# A nanobody against Aquincola acylphosphatase

The target was an acylphosphatase from Aquincola, a member of a family of small enzymes that hydrolyse acyl phosphates. The site spanned a helical face, the neighbouring strands and a proline-rich stretch near the N-terminus.

Target sequence: MMMNLAAPVRPTPVLDDPPEHWCARVRGHLHGTGYCDACVQTARRIGLAGWARNRKDGSVEVALHGSVAQLLEMRRWLADGPALAEVRSIEWRQVSCTASTSSRFERRLMV

Starting nanobody: QVQLAETGGGLVQPGGARTLSCAASESISRIGAMGWYRQAPGKPRELVAEIISKDKTSYGDSLKGRFTISRDNAANTVNLQMNNLAPEDTALYYCNAILRLGRGLYRYWGQGTQVTVSS

A model of the two together, with the target as the first chain:
Amino acid sequence: MMMNLAAPVRPTPVLDDPPEHWCARVRGHLHGTGYCDACVQTARRIGLAGWARNRKDGSVEVALHGSVAQLLEMRRWLADGPALAEVRSIEWRQVSCTASTSSRFERRLMV
Amino acid sequence: QVQLAETGGGLVQPGGARTLSCAASESISRIGAMGWYRQAPGKPRELVAEIISKDKTSYGDSLKGRFTISRDNAANTVNLQMNNLAPEDTALYYCNAILRLGRGLYRYWGQGTQVTVSS
């Protein structure tokens, strides 16, 4: 059922939601802490598709494709990262489509 | 059953400030994620801000640091402080929550509160 301004909305099971595509930019003390590699390992364990890469400005860029439940678990992890990392901020953007999304999660080269 | 009640919308001048509040009918400590989305006419709905678990915040990338989300456990509310508002912030603002109900996760939406920034 599509939401509208005038109608009350009942809850929907998260399992019925379509998969989502999100991009994030993670900033903080991340390079040299293993953040990007740990991100890839964690996303693979959760079962997300997408990629992660270091940026030359010290941030980590992440693209995520998966279920709402997988994304919630991943977002919790991204906020903490590995023990040596210090995450200061994460900026998120939902993207509408990625026709070339594979079923894998990759580490991409730094840019 | 959980209900979300939004308050704080209305008309504001450019450069102004406004606080939106979302009260939940159940304890927000059981909430997996709670926050705010917005939808302007002709645009897709976008994330504004959210709190994940109890204290991890995230923001949409279009906000340029002007908005702050906070949680008030005593009032059982999630608040969005909006500063330096501009016409592009005109939108219907929705409270959103994901809660565990029994073994399932469920998404709840509020009815929305309109924020209009007019010059």

Residues are numbered sequentially along each chain, not by an antibody scheme. Every structure and outcome here was a computed prediction rather than a laboratory measurement. Each step made substitutions in the parent sequence, the best binder up to that point, which was kept unless a variant improved on it.

## CDR2 and its surroundings

With S53T, predicted binding came out about equal to that of the parent sequence. In CDR2, S53 had hydrogen-bonded to target R76, whereas threonine made no steady contact. That bond therefore appeared to contribute little.

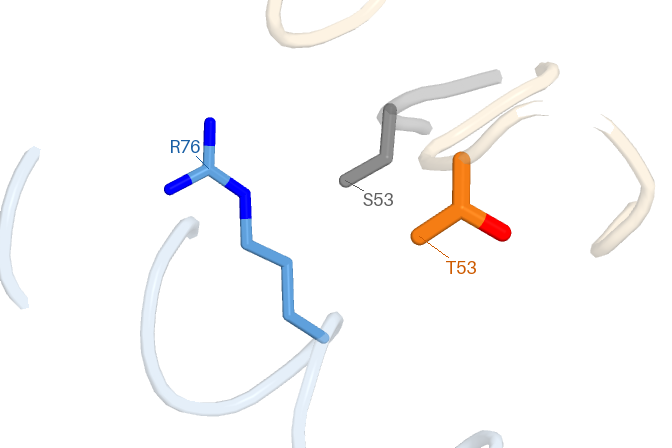
S53T near target R76, with the old side chain gray, the new one orange and target residues blue. These views use one predicted model apiece and draw its polar contacts as dashes; only those that persist from model to model count as bonds in the text.

The variant with G32K and S58N lost much of its predicted affinity. G32 in CDR1 had grazed target R76, and S58 in CDR2 had hydrogen-bonded to target W92; the variant could not be placed reliably. A lysine near R76 might have caused crowding or repulsion, but the two effects could not be separated.

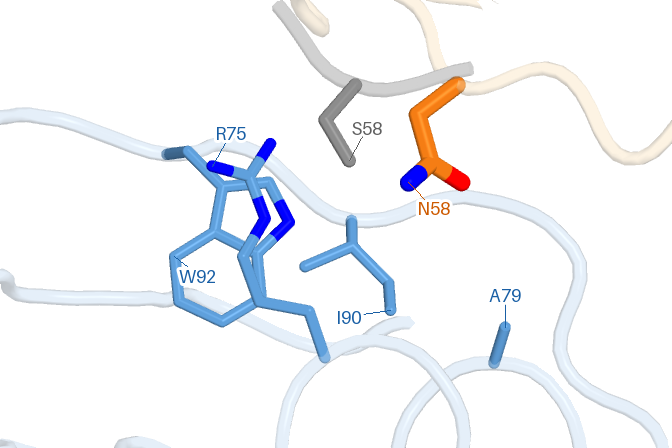
S58N with target R75, A79, I90 and W92.

## The acidic patch and the strand edge

The pair R107Y and Y108F was judged a severely impaired binder in the prediction. In CDR3, R107 had formed salt bridges with target D17 and E20 and a backbone hydrogen bond with T12, while Y108 rested on target P11. No dependable binding mode emerged. Loss of the positive charge was a plausible cause, though Y108F could have contributed.

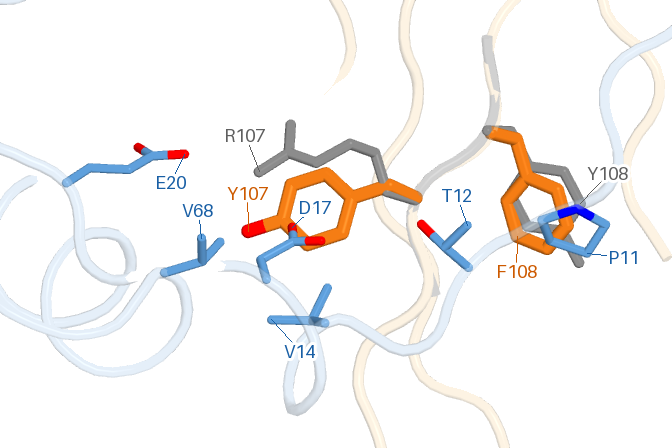
R107Y and Y108F overlaid on the parent pose, near target P11, T12, D17 and E20.

The binder carrying S58F and R107K was predicted to outperform its parent and became the new parent sequence. F58 exchanged serine's hydrogen bond for packing against target R75, I90 and W92. K107 kept the salt bridges and backbone bond and also touched target V68. The gain came despite binder S53 losing its bond to R76 and framework D61 losing its hold on W92. Burial of the aromatic ring offered one explanation, although this step did not isolate it.

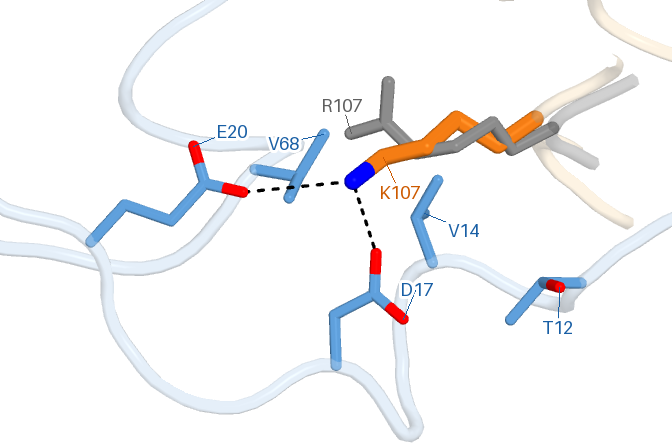
R107K with target T12, V14, D17, E20 and V68.

With Y59W and K107N in place, the modelled engagement of the target was far worse, and no convincing complex formed. Y59 in CDR2 had paired through its backbone with target I90 and W92. Tryptophan could in principle do likewise, but asparagine could not replace lysine's salt bridges, making K107N the likelier culprit.

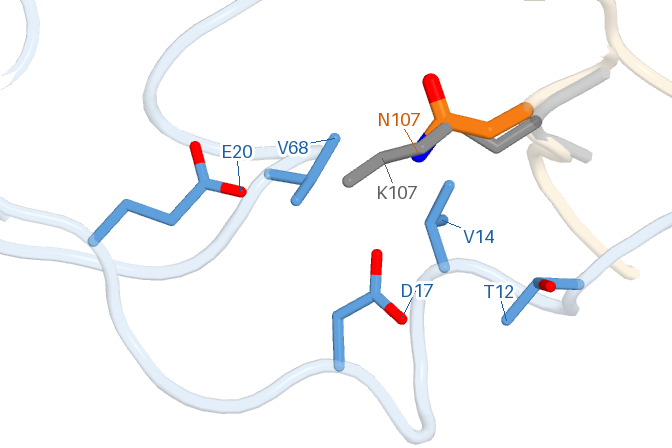
K107N overlaid on the parent pose, near target T12, D17 and E20.

K107V alone was expected to weaken binding sharply. Short, nonpolar valine had nothing to offer target D17 and E20, and the binder's position became uncertain. This pointed more directly to a need for positive charge there.

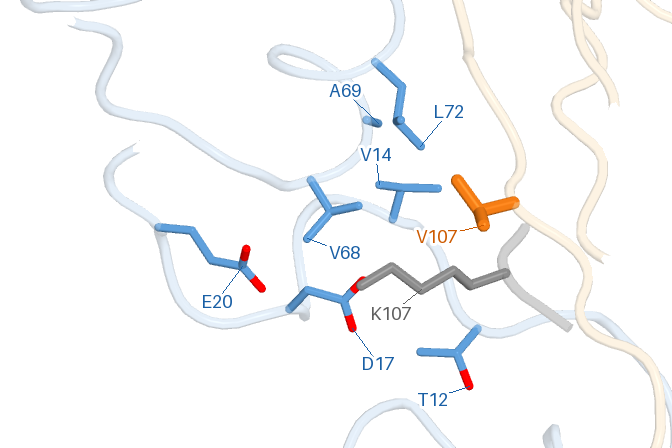
K107V with target T12, V14, D17, E20, V68, A69 and L72.

## The helical face and CDR3

With G32A and G102R, predicted binding came out stronger, and both were carried forward. G32 had brushed target L72 and R76, and A32 brushed only L72. Position 102 in CDR3 made no steady contact before or after, and binder K107 lost its packing on V68. The contacts did not explain the gain; replacing glycines may have steadied the loops.

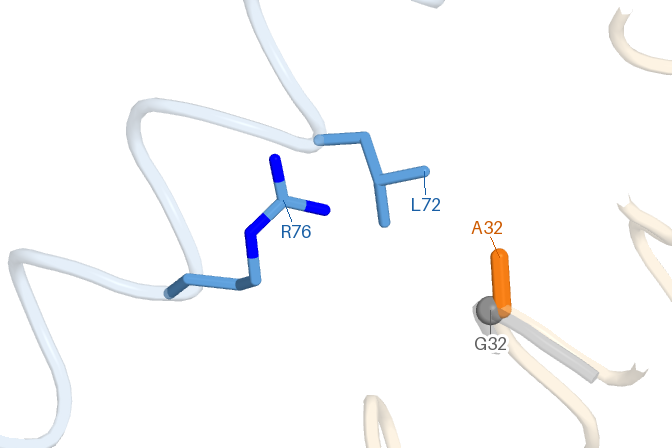
G32A with target L72 and R76.

The L105Q variant suffered a large loss of predicted affinity. In CDR3, L105 had packed against target V14 and A69 and made a backbone hydrogen bond with V14. With glutamine, no trustworthy pose remained, probably because a polar amide was poorly suited to this nonpolar patch.

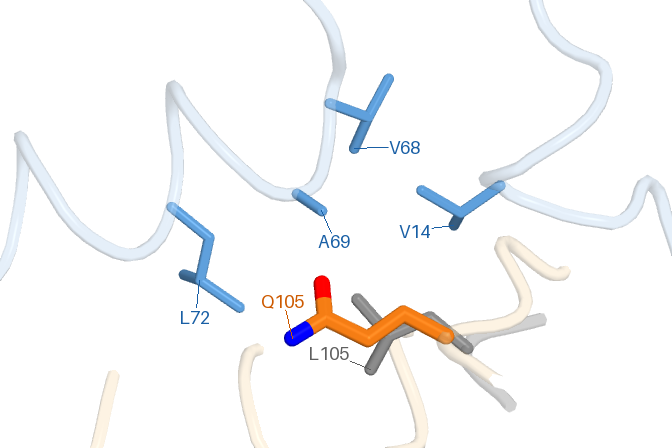
L105Q with target V14, V68, A69 and L72.

The computed verdict on K107Q was a heavily impaired binder, with no settled position on the target. Glutamine had much of lysine's reach and could donate hydrogen bonds, but it was neutral. Length and polarity apparently could not stand in for the salt bridges to target D17 and E20.

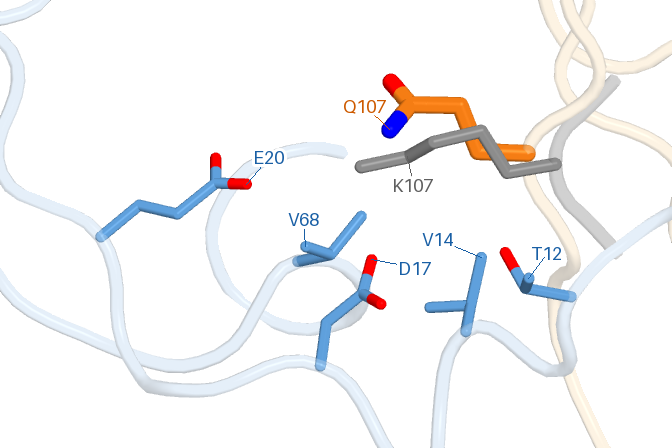
K107Q overlaid on the parent pose, near target T12, D17 and E20.

## The hydrophobic contacts and their charged neighbours

The binder carrying F58N underperformed the parent sequence in predicted binding. Asparagine hydrogen-bonded to target W92 and packed on it, but gave up phenylalanine's contacts with R75 and I90. Binder D61 regained W92, while Y59 lost its backbone bond to I90 and I52 left target L72. A ring spanning helix and strand seemed to be worth more than the polar contacts gained.

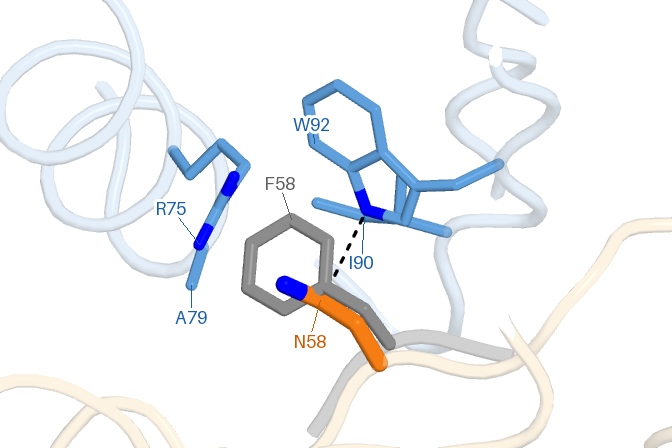
F58N with target R75, A79, I90 and W92.

With I52L and K107R in place, the target was predicted to be engaged about as well as before, so neither was adopted. L52 in CDR2 stayed on target R75 and R76 but lost L72. R107 kept the T12 backbone bond and the D17 salt bridge, though not the bridge to E20. Binder F58 reached A79 and I98 reached L72, perhaps balancing these losses.

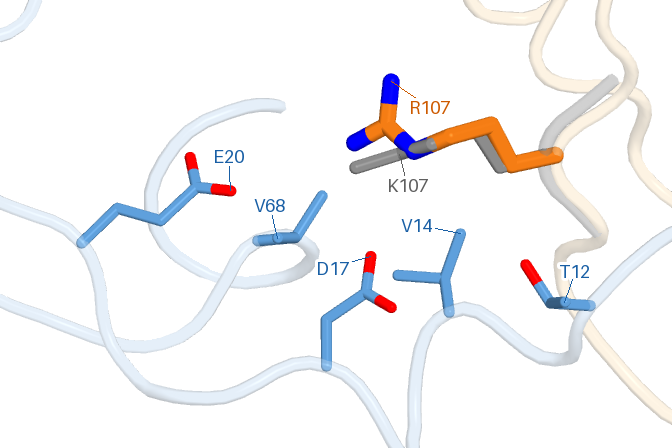
K107R with target T12, V14, D17, E20 and V68.

Together, F58N and I98F were expected to leave binding roughly unchanged, and the parent sequence stayed. N58 again traded target R75 and I90 for a hydrogen bond to W92. In CDR3, I98 had only skimmed target V14 and V68, whereas F98 packed against both and against L72, which binder L105 now also touched. Since F58N alone had been unfavourable, the larger side chain at 98 probably compensated.

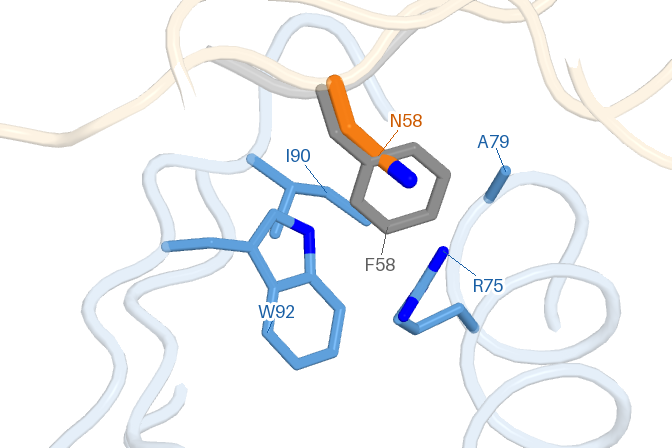
F58N beside target R75, A79, I90 and W92.

With K107R alone, predicted binding came out stronger, and arginine was restored to the parent sequence. It kept lysine's contacts with target T12, D17 and E20, while binder I98 took over from I52 against L72. The contacts did little to explain the gain, though a guanidinium group can pair with carboxylates particularly well. In hindsight, I52L had probably masked this benefit, and S58F had probably driven the gain when paired with R107K.

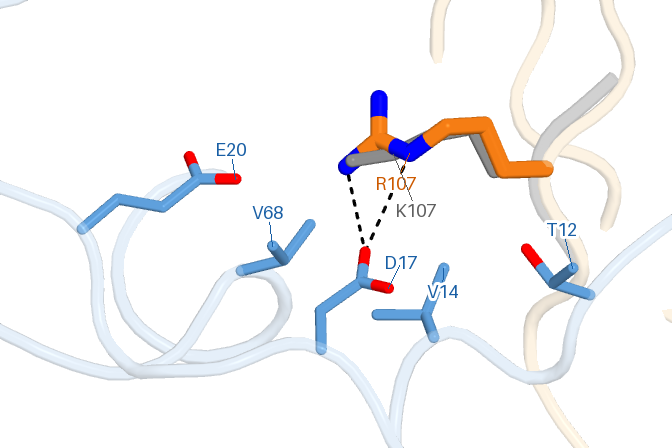
K107R beside target T12, V14, D17, E20 and V68.

The variant with S53N and K56R lost predicted affinity. In CDR2, N53 packed on target R76, which serine had hardly reached. R56 preserved lysine's contact with target A79 and its salt bridge to D80, but no longer packed on R76. These modest shifts gave no clear reason for the decline, and neither substitution could be singled out.

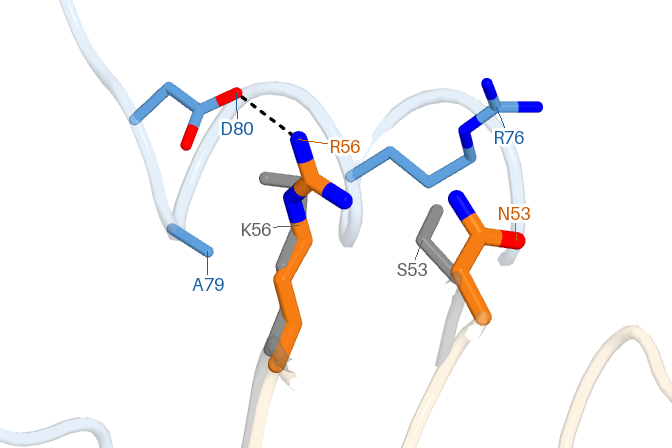
S53N and K56R with target R76, A79 and D80.

## CDR3 against the N-terminal stretch

R107F was assessed as a greatly impaired binder in the model and yielded no reliable complex. Phenylalanine supplied bulk but could not form arginine's salt bridges with target D17 and E20, again suggesting that charge was what mattered.

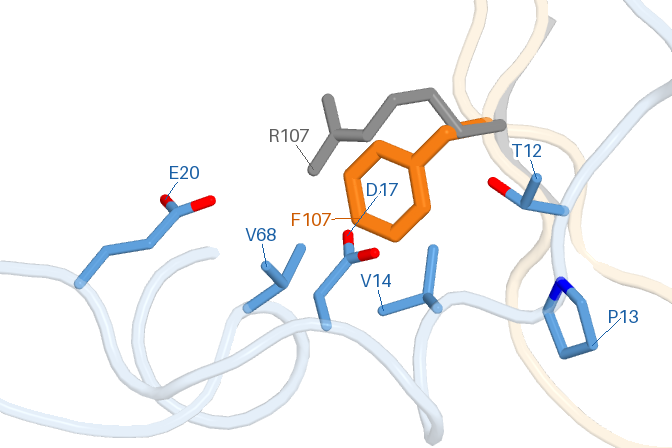
R107F overlaid on the parent pose, near target T12, D17 and E20.

The binder carrying L105I and R107D fell far short of the parent sequence in predicted binding. It adopted a different pose: I105 left target V14 and A69 for W22, W92 and Q94, with a backbone hydrogen bond to R75. D107 formed a salt bridge with R75 in place of the old contacts with T12, D17 and E20. Repulsion from the acidic patch may have displaced the loop, although L105I was not tested alone.

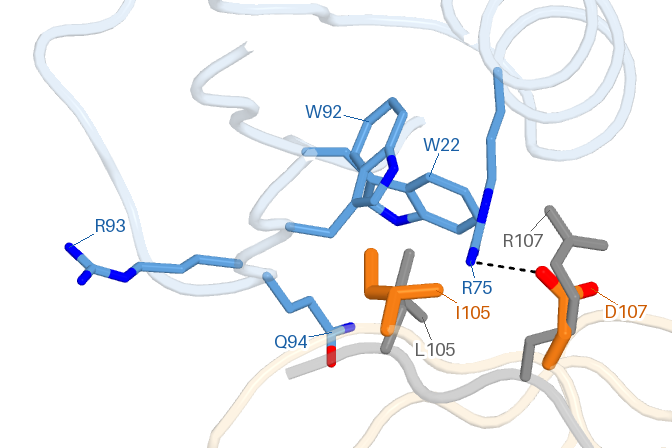
L105I and R107D, with parent and variant superimposed, near target W22, R75, W92, R93 and Q94.

## The whole interface

The best design differed from the start by G32A, S58F and G102R. Its interface was modelled with confidence, and its predicted binding was far better than that of the starting nanobody.

Best sequence: QVQLAETGGGLVQPGGARTLSCAASESISRIAAMGWYRQAPGKPRELVAEIISKDKTFYGDSLKGRFTISRDNAANTVNLQMNNLAPEDTALYYCNAILRLRRGLYRYWGQGTQVTVSS

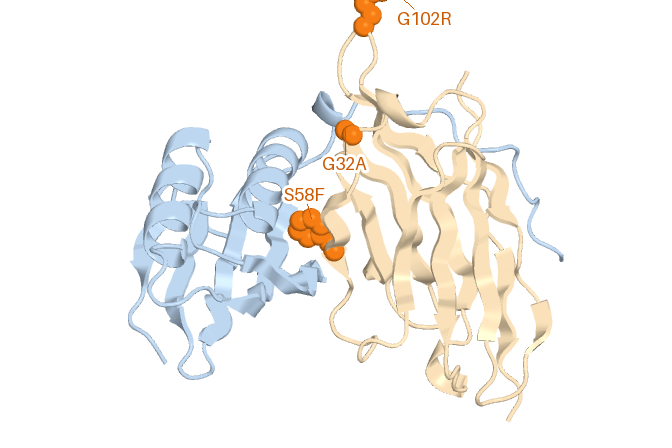
The final complex, with the target pale blue, the binder pale orange and side chains differing from the start as orange spheres.

The predictions favoured a long, positively charged side chain at binder position 107, preferably arginine, facing target D17 and E20. They also favoured leucine at 105 against target V14 and A69, and phenylalanine at 58 across target R75, I90 and W92. A32 and R102 helped as a pair, and phenylalanine at 98 was promising only on indirect evidence.

Other contacts persisted without being tested individually. Binder E50, K56 and D61 formed salt bridges with target R75, D80 and R93, respectively. Framework L47 packed on the target's W22 and W92, Y59 paired with its strand edge, and Y106 and Y108 lay along its proline-rich stretch. Binder R100 remained close to target R76, a possible source of repulsion.

The predictions argued most strongly against a neutral or acidic residue at 107 and against glutamine at 105, and more moderately against trading the ring at 58 for a small polar side chain.